Designing a minibinder against a bacterial nuclease

Our target is a bacterial nuclease, an enzyme that cuts nucleic acids. The site is mostly loops, flanked by helices, with charged and hydrophobic side chains close together.

The target sequence: MITCTVTRVVDGDTLHVDIAGADETVRLIGVDTPETRHPLRGIEPFGREAEKYTRSQLEGRHVLLETDVQNRDEYSRLLCYVWLEDPIKINDASIRAKMFNARLLLDGYAQLLTVPPNVKYVDYFRKYQAEARENERGLWGLGPAAAVHVIACHRDGSLDNRNWP

Our starting binder, 64 residues long: MSAAQIAFIIRILEKIQRSMEKLMQEISYVDGGGNRRESDELWRQLRFLYREYNDLLKWLVKNA

Modelled complex:
């Protein structure tokens, strides 16, 4: 694994790092954050929320980078799994607790997007996305039922509910 | 489900579909060369994509 410092977060799945004085652009393996400009619900919960979350967790932080079979994409971005700390032993518990790619899926900030040949953790990631969907987290809670919950929570329901027709 | 959420899911389905198409072309090329081990690995990767596509499509149909 490669030790680095996260210098800037570009969006939910793309960041800049400093590796021993060299600037690199990192693209997170196995995930895609949404690029929605105007969610119909008045909040932009996809791209902006994922970017804000990634920035809050990673910007300025020391992290460990793990590569897979293909190290760079067609734009020369480094393709990585990002570990918040040394997993010591790689298993379900350490991936859930320590791998940022997995955190994005578990919390519903990203959709699973597998791009061959980088499939090392695909079975874990598929499970984590299923969990996020079943628990209606983030992206998976924005359907019609989630829209009703968002309206009530966003407006402090006591004020918004007082004179509804 | 919102129109924005549907559009995002459809964009992901399109990305997965393009990856599967590219992988199938690679399998066809490798099978012409007779490298069974490489072909088996590419088929394993295609199976991951197929499951990913179907899981997402099934979710979309249930929630759209």
């Amino acid at each position: 694994m490669i030790t680095c410092t996260v210098t800037r977060v570009v969006d939910g799945d793309t960041l800049h790092v400093d590796i021993a004085g060299a600037d690199e652009t990192v693209r997170l393996i196995g995930v895609d954050t949404p690029e929605t400009r105007h969610p119909l619900r008045g909040i932009e919960p996809f791209g902006r929320e994922a970017e804000k979350y990634t920035r809050s967790q990673l910007e300025g932080r020391h992290v460990l980078l793990e590569t897979d079979v293909q190290n760079r994409d067609e734009y020369s971005r480094l393709l990585c799994y990002v570990w918040l700390e040394d997993p010591i032993k790689i298993n379900d518990a350490s991936i859930r607790a320590k791998m940022f790619n997995a955190r994005l899926l578990l919390d519903g900030y990203a959709q699973l997007l597998t791009v061959p040949p980088n499939v090392k953790y695909v079975d874990y990631f598929r499970k984590y996305q299923a969990e996020a969907r079943e628990n209606e987290r983030g992206l998976w809670g924005l359907g019609p039922a989630a829209a009703v919950h968002v309206i009530a929570c966003h407006r402090d329901g006591s004020l918004d509910n007082r004179n509804w027709p | 489900m919102s129109a924005a959420q549907i559009a995002f899911i459809i964009r992901i389905l399109e990305k997965i579909q393009r990856s599967m198409e590219k992988l199938m072309q690679e399998i066809s090329y490798v099978d012409g060369g007779g490298n069974r081990r490489e072909s088996d690995e590419l088929w394993r990767q295609l199976r991951f994509l197929y499951r990913e596509y179907n899981d997402l499509l099934k979710w979309l149909v249930k929630n759209a």

The binder's first helix lies by the target's Asp32, Gln111 and Leu139, while its second runs from Pro116 past Thr114 to Trp140. Nothing here has been tested at the bench: the structures and all changes in binding are computed. Each round mutates the binder and compares the result with the current lead.

Round 1. We begin with isoleucine in place of Met1 and valine in place of Ile12. Met1 grazes the target's Pro144, and Ile12 rests against Asp32 and Gln111. Predicted affinity rises, so this becomes the current lead. Val12 keeps the same partners, Ile1 brushes Leu142, and the binder's Phe8 and Phe48 now reach Asp32 and Arg126, respectively. The smaller valine may let the helices settle closer, though neither mutation is tested alone.

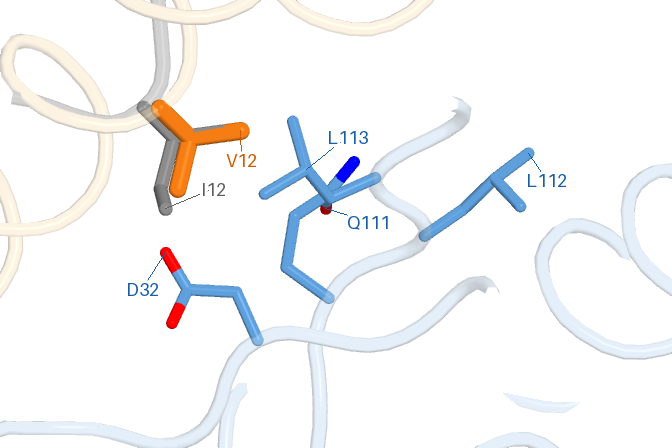
Valine (orange) in place of Ile12 (gray), with the target's Asp32, Gln111, Leu112 and Leu113 in blue. Dashes in these pictures mark polar contacts in a single prediction; the discussion ignores those that don't recur across predictions.

Round 2. Next come lysine in place of Phe48 and tyrosine in place of Trp59. Phe48 lies against the target's Thr114, Val122 and Arg126, and Trp59 against Arg133 and Trp140. Computed binding goes down sharply. The binder cannot be placed with confidence, so its contacts are unknown. Plausibly, a positive lysine suits neither the hydrophobic valine nor the arginine beside it.

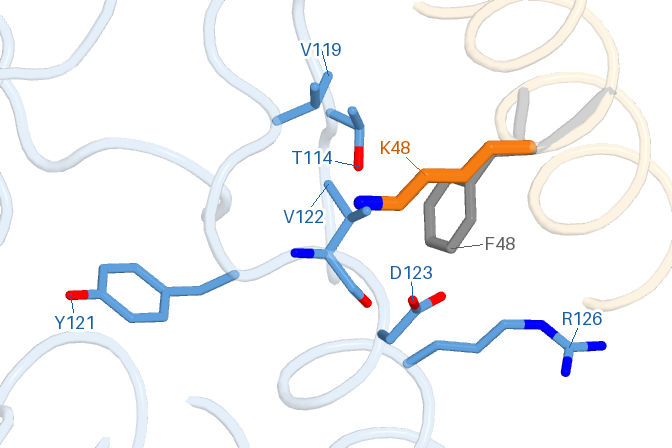
Lysine in place of Phe48, laid onto the earlier pose near the target's Thr114, Val122 and Arg126.

Round 3. Now take aspartate in place of Ser2, which skims the target's Pro45, and alanine in place of Phe48, which covers Val122 and its neighbors. The pair is predicted to weaken binding greatly. Asp2 still skims Pro45, but Ala48 has no lasting contact. Uncovering that hydrophobic patch is the likelier cost.

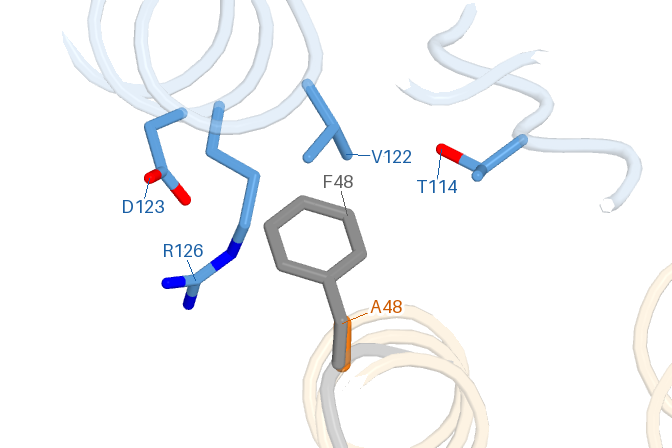
Alanine in place of Phe48, facing the target's Thr114, Val122 and Arg126.

Round 4. Here we have leucine in place of Ile9 and histidine in place of both Asp55 and Trp59. Ile9 touches the target's Trp140, Asp55 forms a salt bridge with Arg126, and Trp59 meets Arg133 and Trp140. Predicted affinity falls steeply, and no reliable pose emerges. Giving up a negative charge and a broad ring beside these arginines could each hurt.

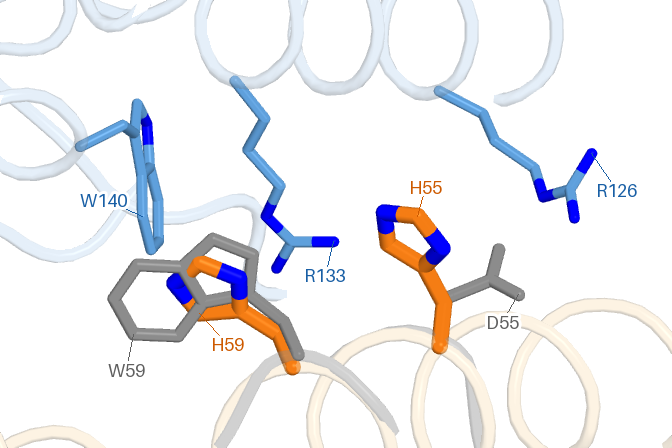
Histidine in place of Asp55 and Trp59, laid onto the earlier pose by the target's Arg126, Arg133 and Trp140.

Round 5. We try proline in place of Ala4, which touches the target's Pro45, and arginine in place of Lys15, which pairs with Asp32 and leans on Leu113. Computed binding goes down. Those contacts survive, and the binder's Arg11 gains a salt bridge to Asp32, but Arg15 sits near the target's Arg27. Repulsion there may contribute, as may proline straining the helix.

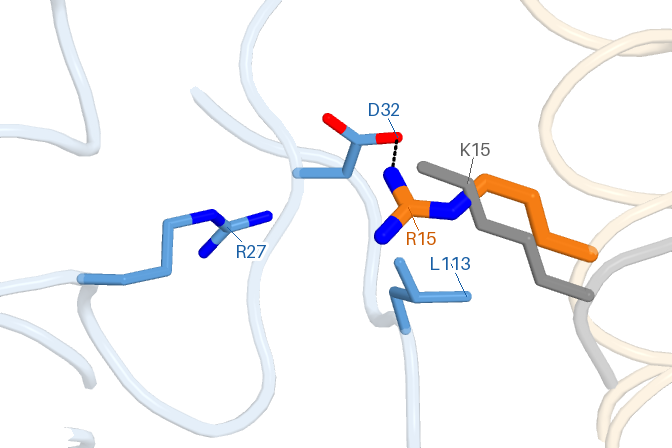
Arginine in place of Lys15, among the target's Arg27, Asp32 and Leu113.

Round 6. This round puts glutamate in place of Arg11 and threonine in place of Glu52. Arg11 pairs with the target's Glu44, close to Arg41. Glu52 lies against Leu112 and Thr114, hydrogen bonding to the latter's side chain and backbone. Predicted affinity falls a long way, leaving the pose uncertain. Threonine is probably too short for those bonds, and Glu11 would face another acid.

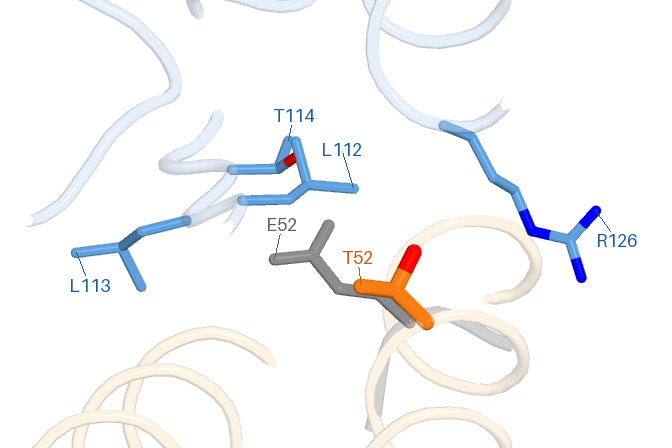
Threonine in place of Glu52, laid onto the earlier pose beside the target's Leu112 and Thr114.

Round 7. On the second helix, we put phenylalanine in place of Leu49, arginine in place of Glu52 and isoleucine in place of Leu56. Leu49 touches the target's Thr114 and Pro116, Glu52 bonds to Thr114, and Leu56 meets Gln111. Together they are predicted to weaken binding severely, with no dependable pose. Arginine cannot accept hydrogen bonds as glutamate does, though the reshaped neighbors may also fit poorly.

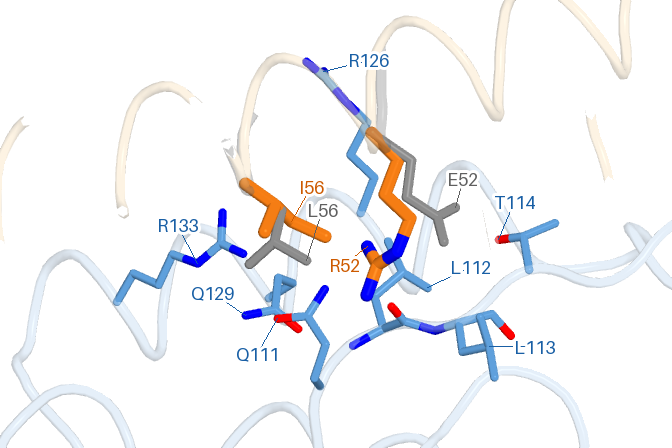
Arginine in place of Glu52 and isoleucine in place of Leu56, laid onto the earlier pose near the target's Gln111, Thr114 and Arg126.

Round 8. Consider methionine in place of Gln5 and aspartate in place of Arg51. Gln5 touches the target's Pro45 and Leu142, while Arg51 lies against the similarly charged Arg126. Computed binding goes up, and both mutations enter the current lead. Met5 contacts Pro45 and Leu139, Asp51 only grazes Arg126, and the binder's Asp55 gains a salt bridge to Arg133, although Ile9 leaves Trp140. Better hydrophobic contact and relief of repulsion are both plausible reasons.

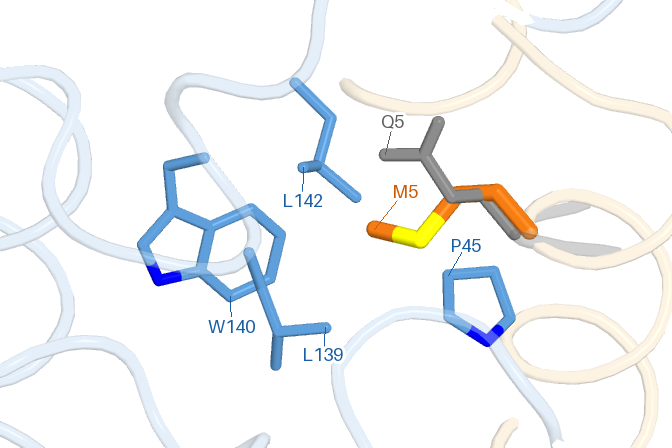
Methionine in place of Gln5, by the target's Pro45, Leu139, Trp140 and Leu142.

Round 9. Now we have isoleucine in place of Met5, valine in place of Ile16 and serine in place of Glu41. Met5 sits against the target's Pro45 and Leu139, while Ile16 and Glu41 brush Leu113 and Val119, respectively. Predicted affinity falls markedly. Ile5 and Val16 make only glancing contact, and Ser41 makes none that lasts. Branched isoleucine may lack methionine's reach.

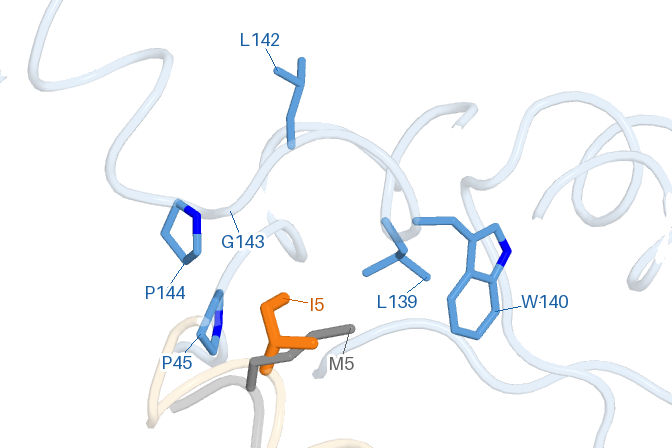
Isoleucine in place of Met5, near the target's Pro45, Leu139 and Trp140.

Round 10. We take glutamate in place of Met5, tyrosine in place of Ser19 and glutamine in place of Asp51. Met5 contacts the target's Pro45 and Leu139, Ser19 skims the loop from Thr114 to Pro116, and Asp51 grazes Arg126. The combination is predicted to weaken binding. Tyr19 settles against Val115 and Pro116, and Gln51 hydrogen bonds to Arg126, but Glu5 hardly reaches its partners. A charge at that hydrophobic spot may outweigh the added contacts.

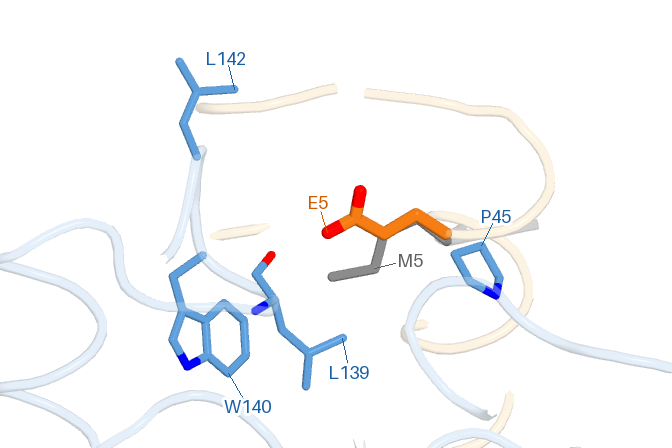
Glutamate in place of Met5, facing the target's Pro45, Leu139 and Trp140.

Round 11. Next are lysine in place of Arg11, leucine in place of Gln45 and arginine in place of Glu52. In the current lead, Arg11 pairs with the target's Asp32 and Glu44, Gln45 touches Val119, and Glu52 bonds to Thr114. Computed binding goes down heavily, and the pose is unresolved. Suspicion falls on position 52, the mutation shared with round 7.

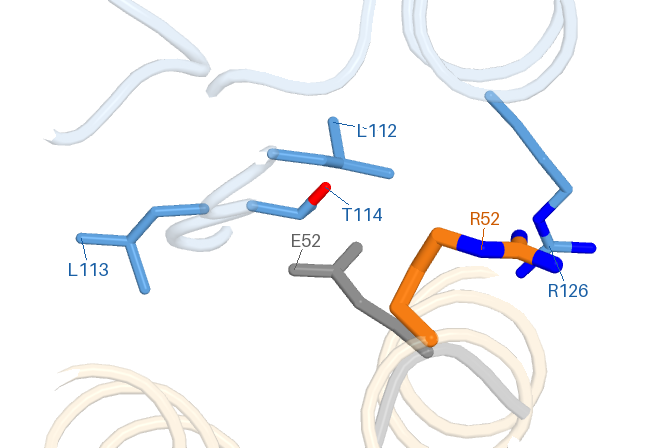
Arginine in place of Glu52, laid onto the earlier pose by the target's Leu112, Thr114 and Arg126.

Round 12. Here are alanine in place of Met5, glycine in place of Ala7 and alanine in place of Val12. Met5 meets the target's Pro45 and Leu139, Ala7 has no steady partner, and Val12 touches Asp32 and Gln111. We see a large fall in predicted affinity. Ala5 loses Leu139, Ala12 loses Asp32, and the binder's Phe48 shifts off Thr114 and Arg126. The small side chains probably underfill the interface, and glycine may loosen the helix.

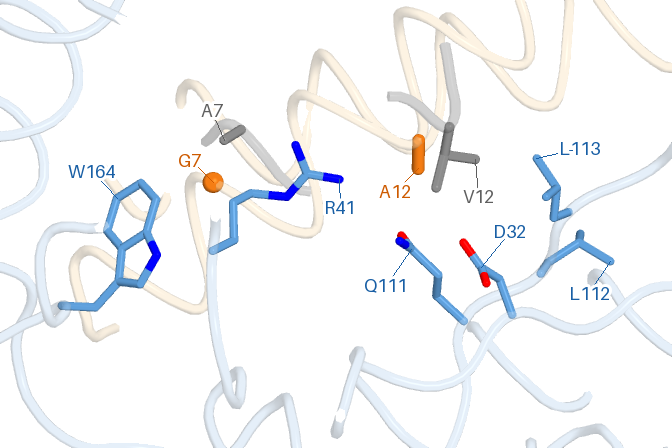
Alanine in place of Val12 and glycine in place of Ala7, with the target's Asp32, Arg41 and Gln111.

Round 13. We try tyrosine in place of Phe8 and histidine in place of Ile9. Phe8 nestles among the target's Thr33, Pro34, Glu44, Gln111 and Leu139, while Ile9 has no steady contact. Computed binding is about unchanged, so the current lead stays. Tyr8 hydrogen bonds to Asp32, and His9 to Gln111. Losses elsewhere, including the binder's Asp55 bridge to Arg133, may cancel those gains.

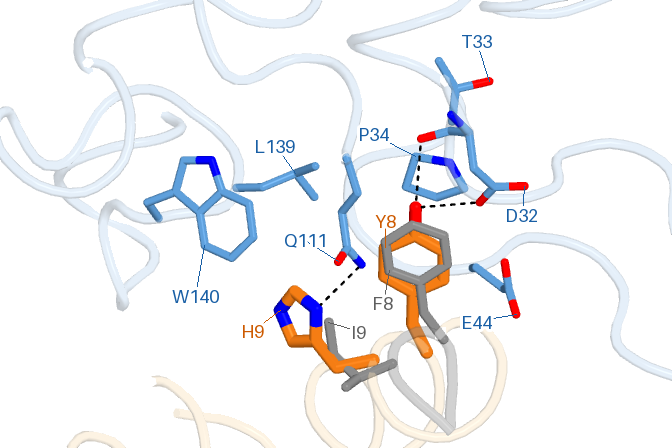
Tyrosine in place of Phe8 and histidine in place of Ile9, near the target's Asp32, Pro34, Gln111 and Trp140.

Round 14. This round combines tyrosine in place of Phe8, isoleucine in place of Phe48 and tyrosine in place of Trp59. Phe8 sits by the target's Pro34 and Leu139, Phe48 by Thr114, Val122 and Arg126, and Trp59 by Arg133 and Trp140. The set is predicted to strengthen binding and becomes the current lead. Tyr8 bonds to the side chain and backbone of Asp32, Ile48 fits against Val119 and Val122, and Tyr59 keeps tryptophan's partners. No mutation can take sole credit, but tolerance of Tyr59 suggests that lysine was the trouble in round 2.

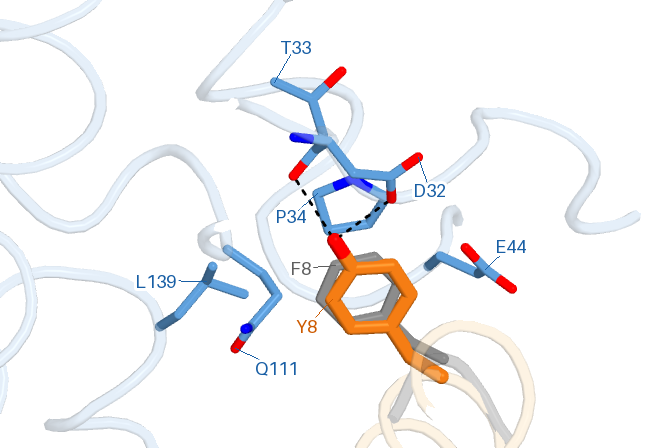
Tyrosine in place of Phe8, among the target's Asp32, Pro34, Gln111 and Leu139.

Round 15. Take glycine in place of Ala4, which touches the target's Pro45, and leucine in place of Ile16, which brushes Leu113. Predicted affinity holds roughly level, and we keep the current lead. Leu16 makes fuller contact as Gly4 makes less, so the effects may offset or simply be small.

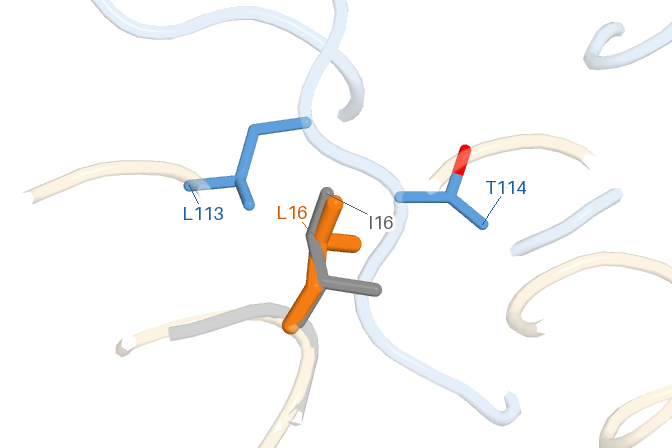
Leucine in place of Ile16, beside the target's Leu113 and Thr114.

Round 16. Now come glutamine in place of Glu52, which bonds to the target's Thr114, and arginine in place of Leu56, which meets Gln111. Computed binding goes down drastically, with no trustworthy pose. Glutamine keeps glutamate's length, so the charge may matter, but Arg56 could also be repelled by the target's nearby Arg133.

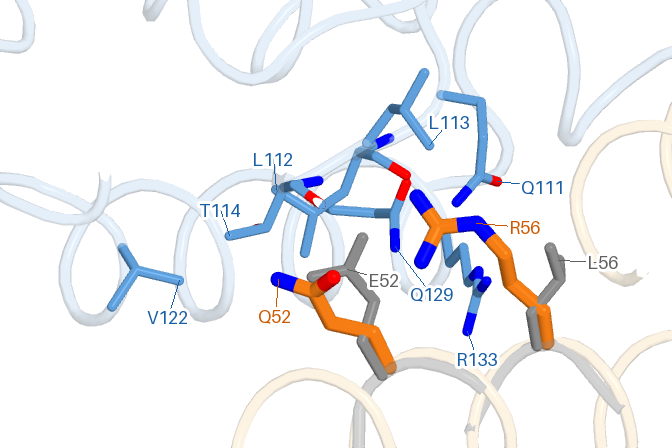
Glutamine in place of Glu52 and arginine in place of Leu56, laid onto the earlier pose near the target's Gln111, Thr114 and Arg133.

Round 17. We put glycine in place of Ala4, next to the target's Pro45, and arginine in place of Glu38, which has no steady partner. Predicted binding scarcely moves, and neither mutation is kept. Gly4 grazes Pro45 and Arg38 finds no partner, suggesting that both positions are peripheral.

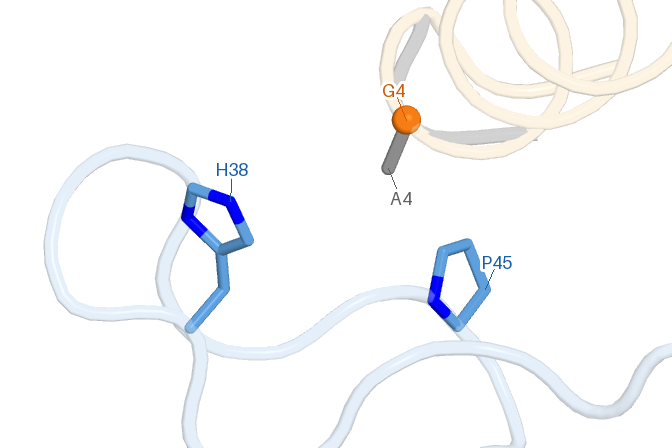
Glycine in place of Ala4, near the target's His38 and Pro45.

The best design is therefore that of round 14, which also carries the mutations of rounds 1 and 8. Its interface is modelled with confidence, and its predicted affinity is far above the starting binder's.

Its sequence: ISAAMIAYIIRVLEKIQRSMEKLMQEISYVDGGGNRRESDELWRQLRILYDEYNDLLKYLVKNA

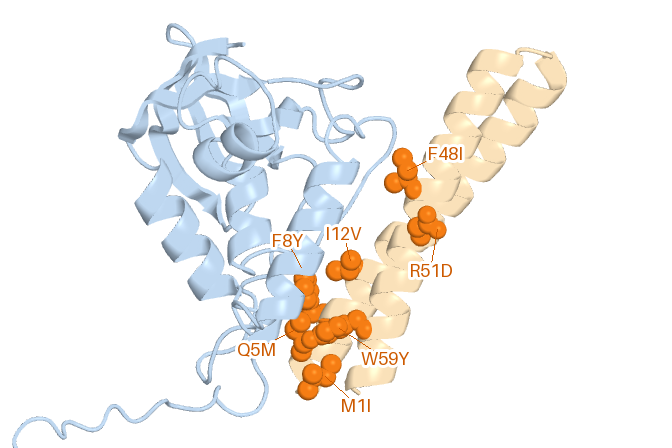
The final complex, with the target pale blue, the binder pale orange and side chains that differ from the start as orange spheres.

So what does this target want? Since mutations always came in groups, these preferences are inferences. On the binder's first helix, the predictions favor a long hydrophobic side chain at 5 for the target's Leu139 and Trp140, and an aromatic ring at 8, with tyrosine able to bond to Asp32. They favor valine at 12 against Gln111, with Arg11 and Lys15 facing the target's acidic Glu44 and Asp32.

On the second helix, the predictions favor keeping Glu52 bonded to the target's Thr114, flanked by Leu49 and Leu56, since every variant replacing it loses a reliable pose. They also favor a substantial hydrophobic residue at 48 for the target's Val119 and Val122, aspartates at 51 and 55 near Arg126 and Arg133, and tyrosine or tryptophan at 59 against Trp140. They argue against shrinking 5, 12 or 48 to alanine, putting charge on the hydrophobic patches, and bringing positive side chains toward the target's arginines.